# Designing an antibody Fv against an FeS cluster biogenesis domain-containing protein

The target, from unclassified Dehalococcoidia: MINVTEGAKKELERLLTTTVNWPEARLRLIDRGNGVLGMGVDIETPGDEIVEYEGKPVLVIEPRLANNQEGITLDVDETAGIVEIVIIEGARA

The starting Fv, with heavy (HC) and light (LC) chains each numbered sequentially: VH: EVQLVESGGGLVQPGGSLRLSCAASGYTENADETNWVRQAPGKGLEWVGWIFETSRVTTYAADFKRRFTFSLDTSKSTAYLQMNSLRAEDTAVYYCAKLILILGRGNYPILVWGQGTLVTVSS VL: DIQMTQSPSSLSASVGDRVTITCSASQDINKYLNWYQQKPGKAPKVLIYFANKLQSGVPSRFSGSGSGTDFTLTISSLQPEDFATYYCQQRYGPRSTFGQGTKVEIK

The predicted pose of the binder on its target:
Amino acid sequence: MINVTEGAKKELERLLTTTVNWPEARLRLIDRGNGVLGMGVDIETPGDEIVEYEGKPVLVIEPRLANNQEGITLDVDETAGIVEIVIIEGARA
Amino acid sequence: EVQLVESGGGLVQPGGSLRLSCAASGYTENADETNWVRQAPGKGLEWVGWIFETSRVTTYAADFKRRFTFSLDTSKSTAYLQMNSLRAEDTAVYYCAKLILILGRGNYPILVWGQGTLVTVSS
Amino acid sequence: DIQMTQSPSSLSASVGDRVTITCSASQDINKYLNWYQQKPGKAPKVLIYFANKLQSGVPSRFSGSGSGTDFTLTISSLQPEDFATYYCQQRYGPRSTFGQGTKVEIK
Repeated sequence: MINVTEGAKKELERLLTTTVNWPEARLRLIDRGNGVLGMGVDIETPGDEIVEYEGKPVLVIEPRLANNQEGITLDVDETAGIVEIVIIEGARA
Repeated sequence: EVQLVESGGGLVQPGGSLRLSCAASGYTENADETNWVRQAPGKGLEWVGWIFETSRVTTYAADFKRRFTFSLDTSKSTAYLQMNSLRAEDTAVYYCAKLILILGRGNYPILVWGQGTLVTVSS
Repeated sequence: DIQMTQSPSSLSASVGDRVTITCSASQDINKYLNWYQQKPGKAPKVLIYFANKLQSGVPSRFSGSGSGTDFTLTISSLQPEDFATYYCQQRYGPRSTFGQGTKVEIK
């Protein structure tokens, strides 16, 4: 199971609501291979794990990725007032 | 520095077929939406449709649903537009455009366009 | 499908002029509207997204406003490189659509 902090949910919601797209747009967590994760824009598909911020869907994760990435946390880091989305490996840090 | 290059345009007779390619380079991270947009000579922009790289969900503008098909070859970082039963009114420059998220220090989207490829449907 | 109507279809202006272009949607599209600039022989370039957000690298003389059905692109002081055709695009509906374009010409 991939954990998403409340701070990360907020930033994902901000990005999605200010991204030039459409109301069904969701951010999607992507497995780029070799333990590397990325993020893109997509639509919900059946079976996706849905991450919400204040009841609003913001991120989708396919079940295979969610199950394979146990101990992974999406968080935010603020440095010099700039928000960065970061990935933290809780079990293997 | 993502770049998109369309190819496959040319002269074709009415009723014919063409497959357009949209090759991405410098593109290293995402499964994103790919749009196809066309522009007839002297006319405005017309949205043809989009495909999402990961989900493979497609949506076409109504006039193209039966004649145009989107597909992808992710191993080549290439999107395809298959056009069948072509008509004179399909004569246009065809663009691909990709929505890409730039993540890191400040998160923001960009929409990258190719330079277009000309399709001429004429006897 | 949602119809997008731009006004005017064309206009003539001088360098330094304030230019406004409007775009009207046939139904409420919230703020899911982009503005593009296109020069002859070139691909379109995004100026404004989500009605009023300036794309990175676009000069601050460009601004967008509006929500719902009525939207405006403003160029506060027209420069020589701004003579182009401008399009709006809605991305609210299941199928996106463009306005017909507004050509900005040298007076």

All structures and binding outcomes here are predictions from modeled complexes, not measurements.

## 1. HC E29F

HC E29, in CDR-H1, rests against target R32. When phenylalanine takes its place, predicted binding improves, and the replacement is kept.

F29 only grazes R32, but HC T28 now lies against that arginine, and the HC T54 backbone hydrogen-bonds to target D42. The benefit may come from the surrounding loops settling differently.

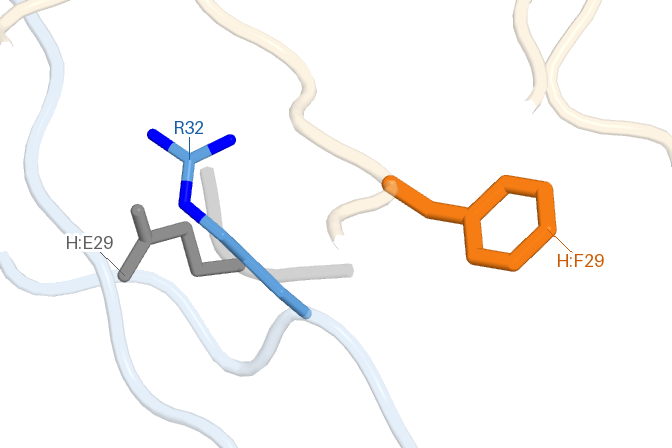
HC E29F near target R32, with the old binder overlaid on the new pose, the old side chain gray, the new one orange and the target blue. Here and below, any dashes link polar atoms that lie close in one sampled model; the text counts only contacts that most of the models share.

## 2. HC L101V and R105P

In CDR-H3, L101 contacts target L15, T19 and M39 through V41, while R105 brushes target I82 and E84. Against the best design so far, this variant is predicted to be a better binder, and both replacements carry forward.

V101 keeps only L15 and M39, and P105 sits against E84. Proline may steady the loop, though neither replacement can be credited separately.

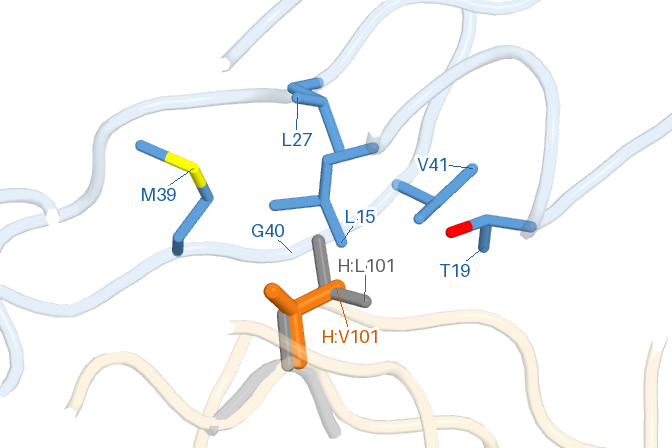
HC L101V with target L15, T19, L27 and M39 through V41.

## 3. HC N30L and G106K, LC Y32N

HC N30 grazes target I30, and HC G106 shares a backbone hydrogen bond with target V83. LC Y32 touches target V20 and N21 and hydrogen-bonds to the T17 backbone. My read is a probable loss in affinity, so the variant is set aside.

L30 adds nothing, and LC N32 trades the V20 contact for a hydrogen bond to N21. K106 loses the V83 bond, perhaps because pairing with that strand needs glycine's flexibility.

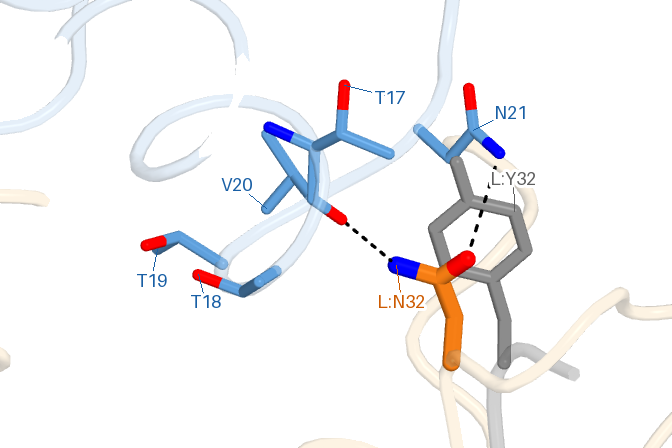
LC Y32N with target T17 through N21.

## 4. HC L103I and G104L, LC Y49G

HC L103 lies against target M39 and I85. HC G104 skims target V83 and E84, and LC framework residue Y49 skims target T18. With these replacements, predicted binding weakens sharply, and none is kept.

L104 takes over M39 and I85 and reaches target L37, while I103 is left with glancing contacts. The pose shifts, and HC F52 loses target D42 and I43. Added bulk in one loop may cost the fit of another.

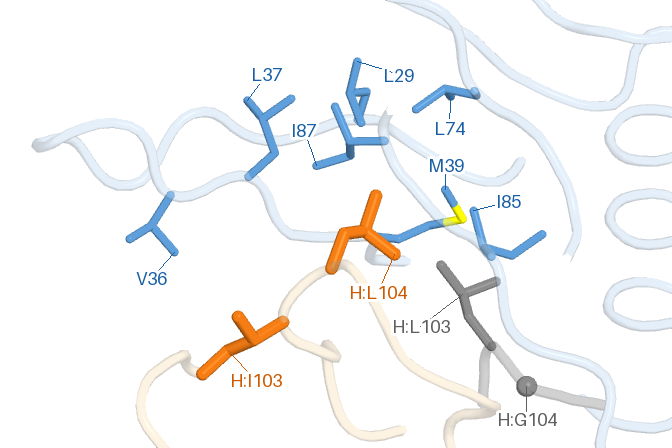
HC G104L and L103I near target L37, M39, I85 and I87, with the old binder overlaid on the new pose.

## 5. HC D32V, LC F50A and R91F

HC D32 lightly touches target M39 through V41, LC F50 rests on target T18, and LC R91 grazes target N21. The variant is predicted to be a poorer binder and is dropped.

V32 meets target G40 and F91 meets T19 and V20, but A50 largely leaves T18. HC E53 and S55 also lose backbone hydrogen bonds to target D42, which may outweigh the new nonpolar contacts.

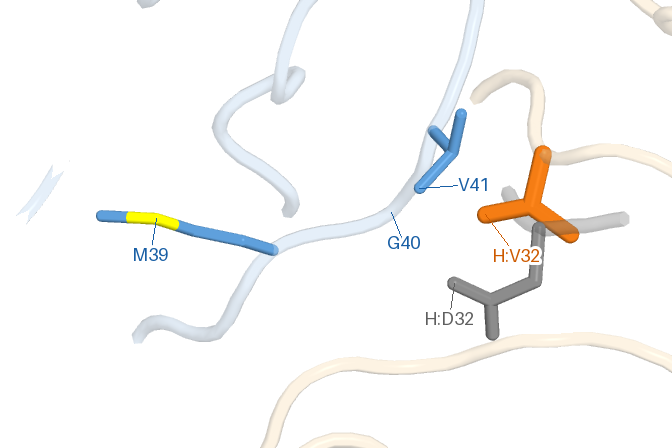
HC D32V with target M39, G40 and V41.

## 6. LC F50Q, K53L and P94L

LC F50 and K53 both contact target T18, with K53 near the like-charged target R14. LC P94 lies against target W22. The prediction is a large loss in affinity, so the best design so far stands.

Q50 keeps T18 and hydrogen-bonds to the target T17 backbone, L94 keeps W22, and L53 loses steady contact. Several HC contacts also disappear, but the local changes do not explain so large a drop.

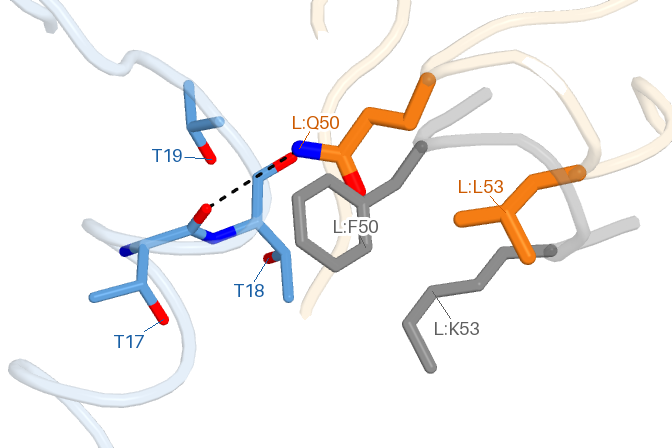
LC F50Q and K53L with target T17, T18 and T19.

## 7. HC F52V and G106Y

HC F52, in CDR-H2, spans target W22, V41, D42 and I43, while G106 pairs with the target V83 backbone. When both replacements go in, modeled binding is much weaker, and they are discarded.

V52 reaches only V41, and Y106, like lysine earlier, loses the pairing. The pose shifts, and HC residues 53 through 55 lose their backbone bonds to D42. The ring probably helps seat that loop, though either replacement could be responsible.

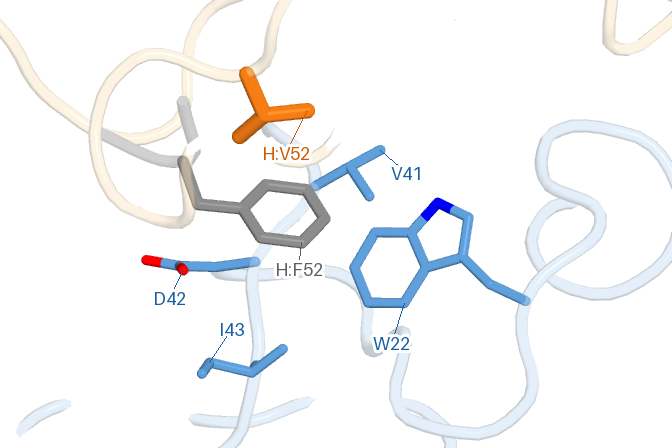
HC F52V with target W22, V41, D42 and I43.

## 8. HC S55K, L99Q and V101M

HC S55 hydrogen-bonds to target D42 through both backbone and side chain, and touches I43. L99 brushes target T19 and V20, and V101 contacts target L15 and M39. This variant is predicted to bind far more poorly and is not kept.

Q99 and M101 both meet T19, and M101 adds target L27 and a backbone bond to M39. K55, despite a charge that complements D42, loses both bonds to it. Serine's short reach may matter more than charge here.

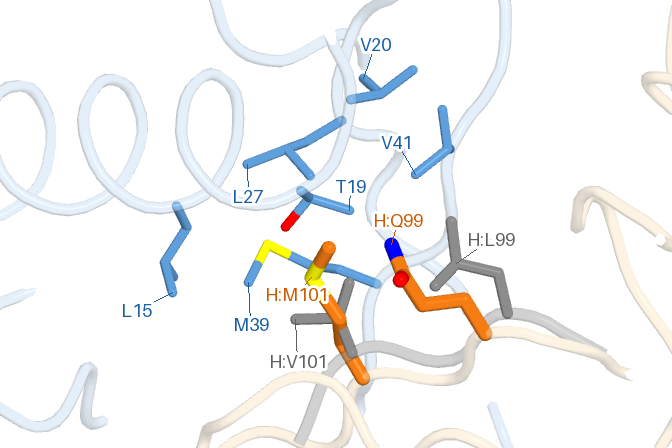
HC V101M and L99Q with target L15, T19, V20, L27, M39 and V41.

## 9. HC F29Y, T54Y and V101I

HC F29 grazes target R32. T54 touches target R28 and bonds to D42 through its backbone, while V101 contacts target L15 and M39. I expect a gain in affinity, and this becomes the best design so far.

Y29 lies against target I30 and R32 and pairs with the R32 backbone. Y54 keeps threonine's contacts, reaches target T45 and hydrogen-bonds to E62. I101 adds target L27, G40, V41 and a backbone bond to M39. Each seems to fill available space, so the credit cannot be divided.

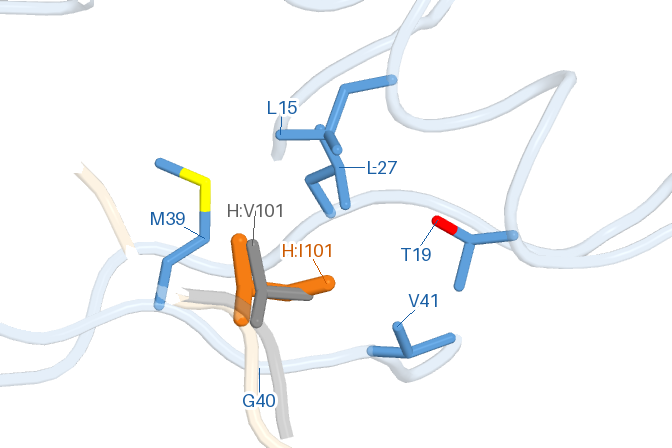
HC V101I with target L15, T19, L27 and M39 through V41.

## 10. HC A31W, I101L and P105G

HC A31 contacts target I30, I101 covers the patch around target M39, and P105 rests on target E84. Introducing these replacements weakens predicted binding, so they are dropped.

W31 only skims I30, and G105 makes a backbone bond to E84. L101 loses target L15, L27 and the M39 backbone bond, suggesting that isoleucine's branching fits this patch better.

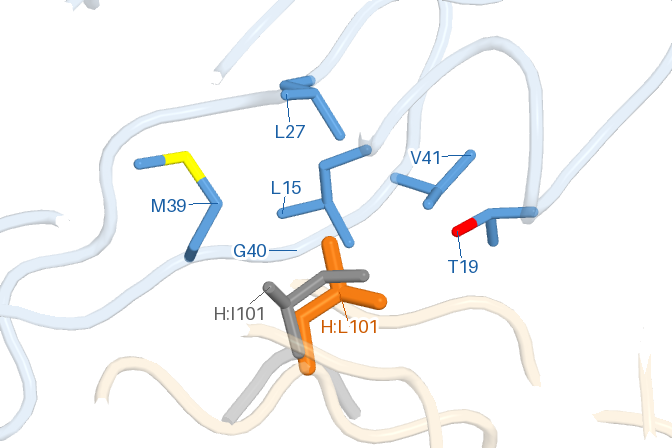
HC I101L with target L15, T19, L27 and M39 through V41.

## 11. HC L99I

HC L99 lightly touches target T19, V20 and V41. Against the best design so far, isoleucine is predicted to give a poorer binder, and leucine stays.

I99 grazes only T19, and the backbone bonds from HC I101 to target M39 and HC T28 to target R32 disappear. In this setting, branching nearer the backbone may nudge the neighboring loops.

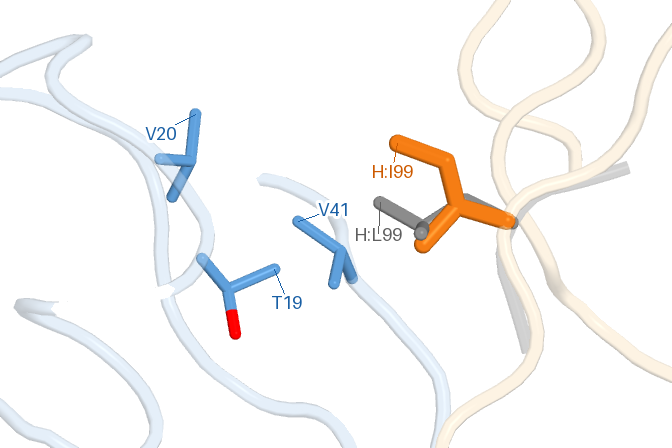
HC L99I with target T19, V20 and V41.

## 12. HC I101V, LC K53T and R95P

HC I101 contacts target L15, L27 and M39 through V41. LC K53 touches target T18 near R14, and LC R95 has no stable partner on the target. There is probably no real difference in predicted affinity, and the variant is not adopted.

V101 retains only M39 and G40, T53 keeps T18, and P95 makes no steady contact. The pose shifts, and a new backbone bond between HC A31 and V41 may help offset the losses.

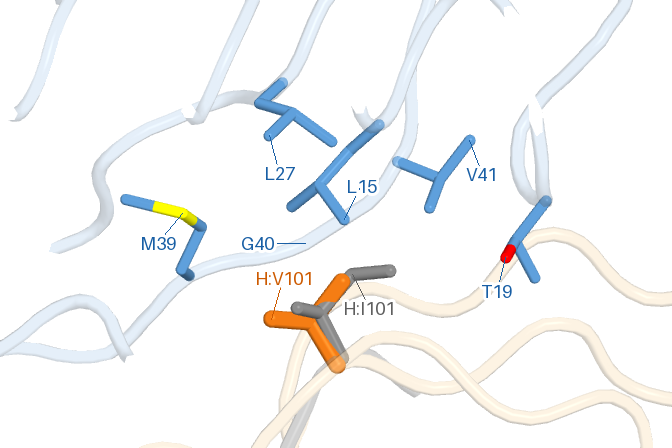
HC I101V with target L15, T19, L27 and M39 through V41.

## 13. HC I101Y, LC R91L and Y92K

HC I101 occupies the patch around target M39. LC R91 brushes target T19 through N21, and LC Y92 lies against N21 and bonds to it through its backbone. With these replacements, computed binding falls steeply, and none carries forward.

Y101 gains hydrogen bonds to target T19 and R32, but both it and HC N107 lose target L15. L91 and K92 merely skim N21. Either a ring too large for the patch or a looser light chain could explain the drop.

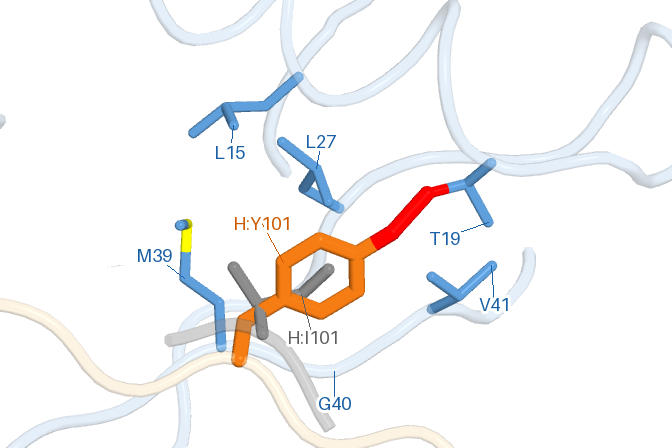
HC I101Y with target L15, T19, L27 and M39 through V41.

## 14. HC Y29F, I102D and P105Q

HC Y29 engages target I30 and R32, I102 has no lasting target contact, and P105 sits against target E84. The variant is predicted to be a much poorer binder and is set aside.

F29 loses steady contact, D102 only grazes R32, and Q105 only grazes E84. HC I101 also loses target L27 and V41, so CDR-H1 and CDR-H3 may both be less well seated.

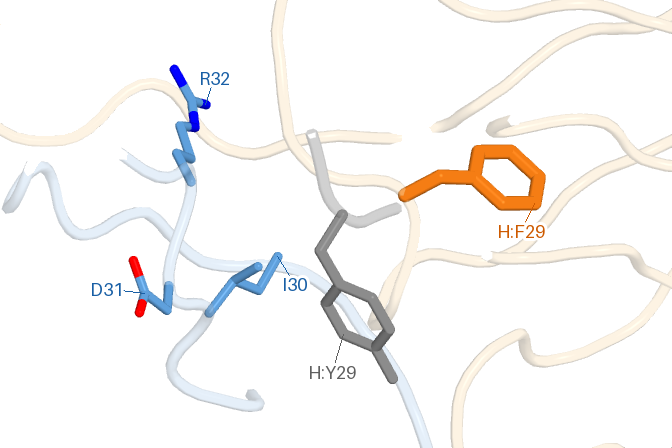
HC Y29F with target I30, D31 and R32.

## 15. HC Y54D

HC Y54 contacts target R28 and T45 and hydrogen-bonds to E62 and, through its backbone, D42. My read is a probable large loss in affinity, so tyrosine stays.

D54 forms a salt bridge with R28, but it gives up T45 and E62 and sits near the negatively charged D42. Repulsion and the missing ring probably cost more than the salt bridge returns.

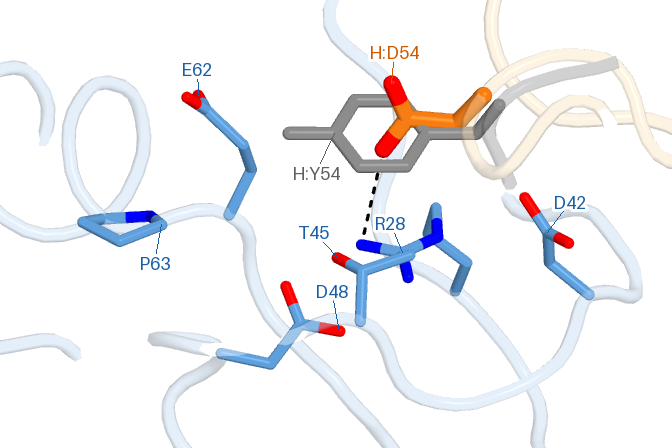
HC Y54D with target R28, D42, T45 and E62.

## 16. HC L99I, Y108R and P109A

HC L99 brushes target T19, V20 and V41, Y108 grazes target L15, and P109 rests on T19. When these replacements enter the best design so far, predicted binding improves, and all are kept.

I99 now sits against V20, R108 still only grazes L15, and A109 makes a backbone hydrogen bond to T19. CDR-H1 rearranges, with HC A31 pairing with V41 and HC Y29 leaving target I30. L99I was unfavorable alone, so its partners evidently matter. Removing proline frees a backbone NH and may let the loop accommodate isoleucine.

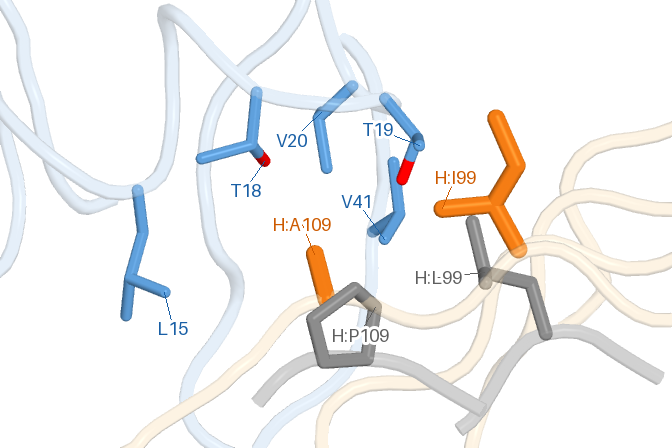
HC L99I and P109A with target L15, T18, T19, V20 and V41.

## The final design

Variant 16 is the best overall and is predicted, with a confidently modeled interface, to bind far better than the start. It carries HC E29Y, T54Y, L99I, L101I, R105P, Y108R and P109A, with the LC unchanged.

Its sequence: VH: EVQLVESGGGLVQPGGSLRLSCAASGYTYNADETNWVRQAPGKGLEWVGWIFEYSRVTTYAADFKRRFTFSLDTSKSTAYLQMNSLRAEDTAVYYCAKIIIILGPGNRAILVWGQGTLVTVSS VL: DIQMTQSPSSLSASVGDRVTITCSASQDINKYLNWYQQKPGKAPKVLIYFANKLQSGVPSRFSGSGSGTDFTLTISSLQPEDFATYYCQQRYGPRSTFGQGTKVEIK

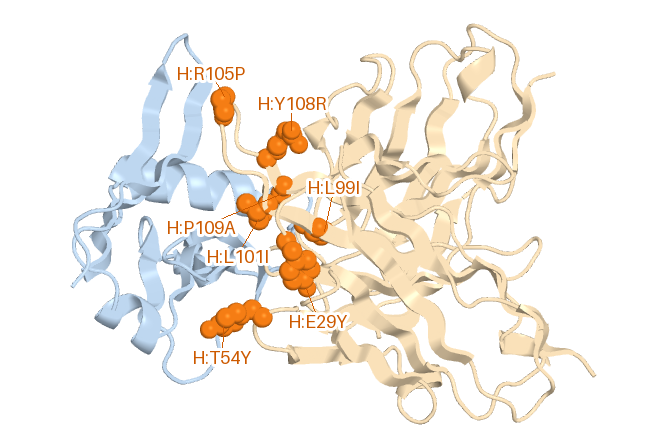
The final complex, with the target pale blue, the binder pale orange and side chains that differ from the start as orange spheres.

## What this target wants from a binder

The predictions favor medium-sized aliphatic side chains over the target's nonpolar strand residues, with HC I101 on L27, M39 and V41, and HC L103 on M39 and I85. They favor aromatics in CDR-H2: W50 and F52 against target W22, and Y54 reaching target R28 and E62. Small, polar HC S55 suits target D42.

Backbone hydrogen bonds also carry the modeled interface, joining HC A31 to target V41, G106 to V83 and A109 to T19. These positions appear to suit small residues. Nearby, HC P105 rests on target E84 and N107 bonds to the target helix at E11 and R14. The original LC aromatics, with K53 and R91, hold target T17 through P23.

The predictions argue most directly against aspartate at HC 54. Less certainly, since these came with other replacements, they disfavor bulk at HC 104 or 106, shrinking HC F52, lengthening HC S55 and removing the LC aromatics. A new contact is best judged by what it displaces elsewhere.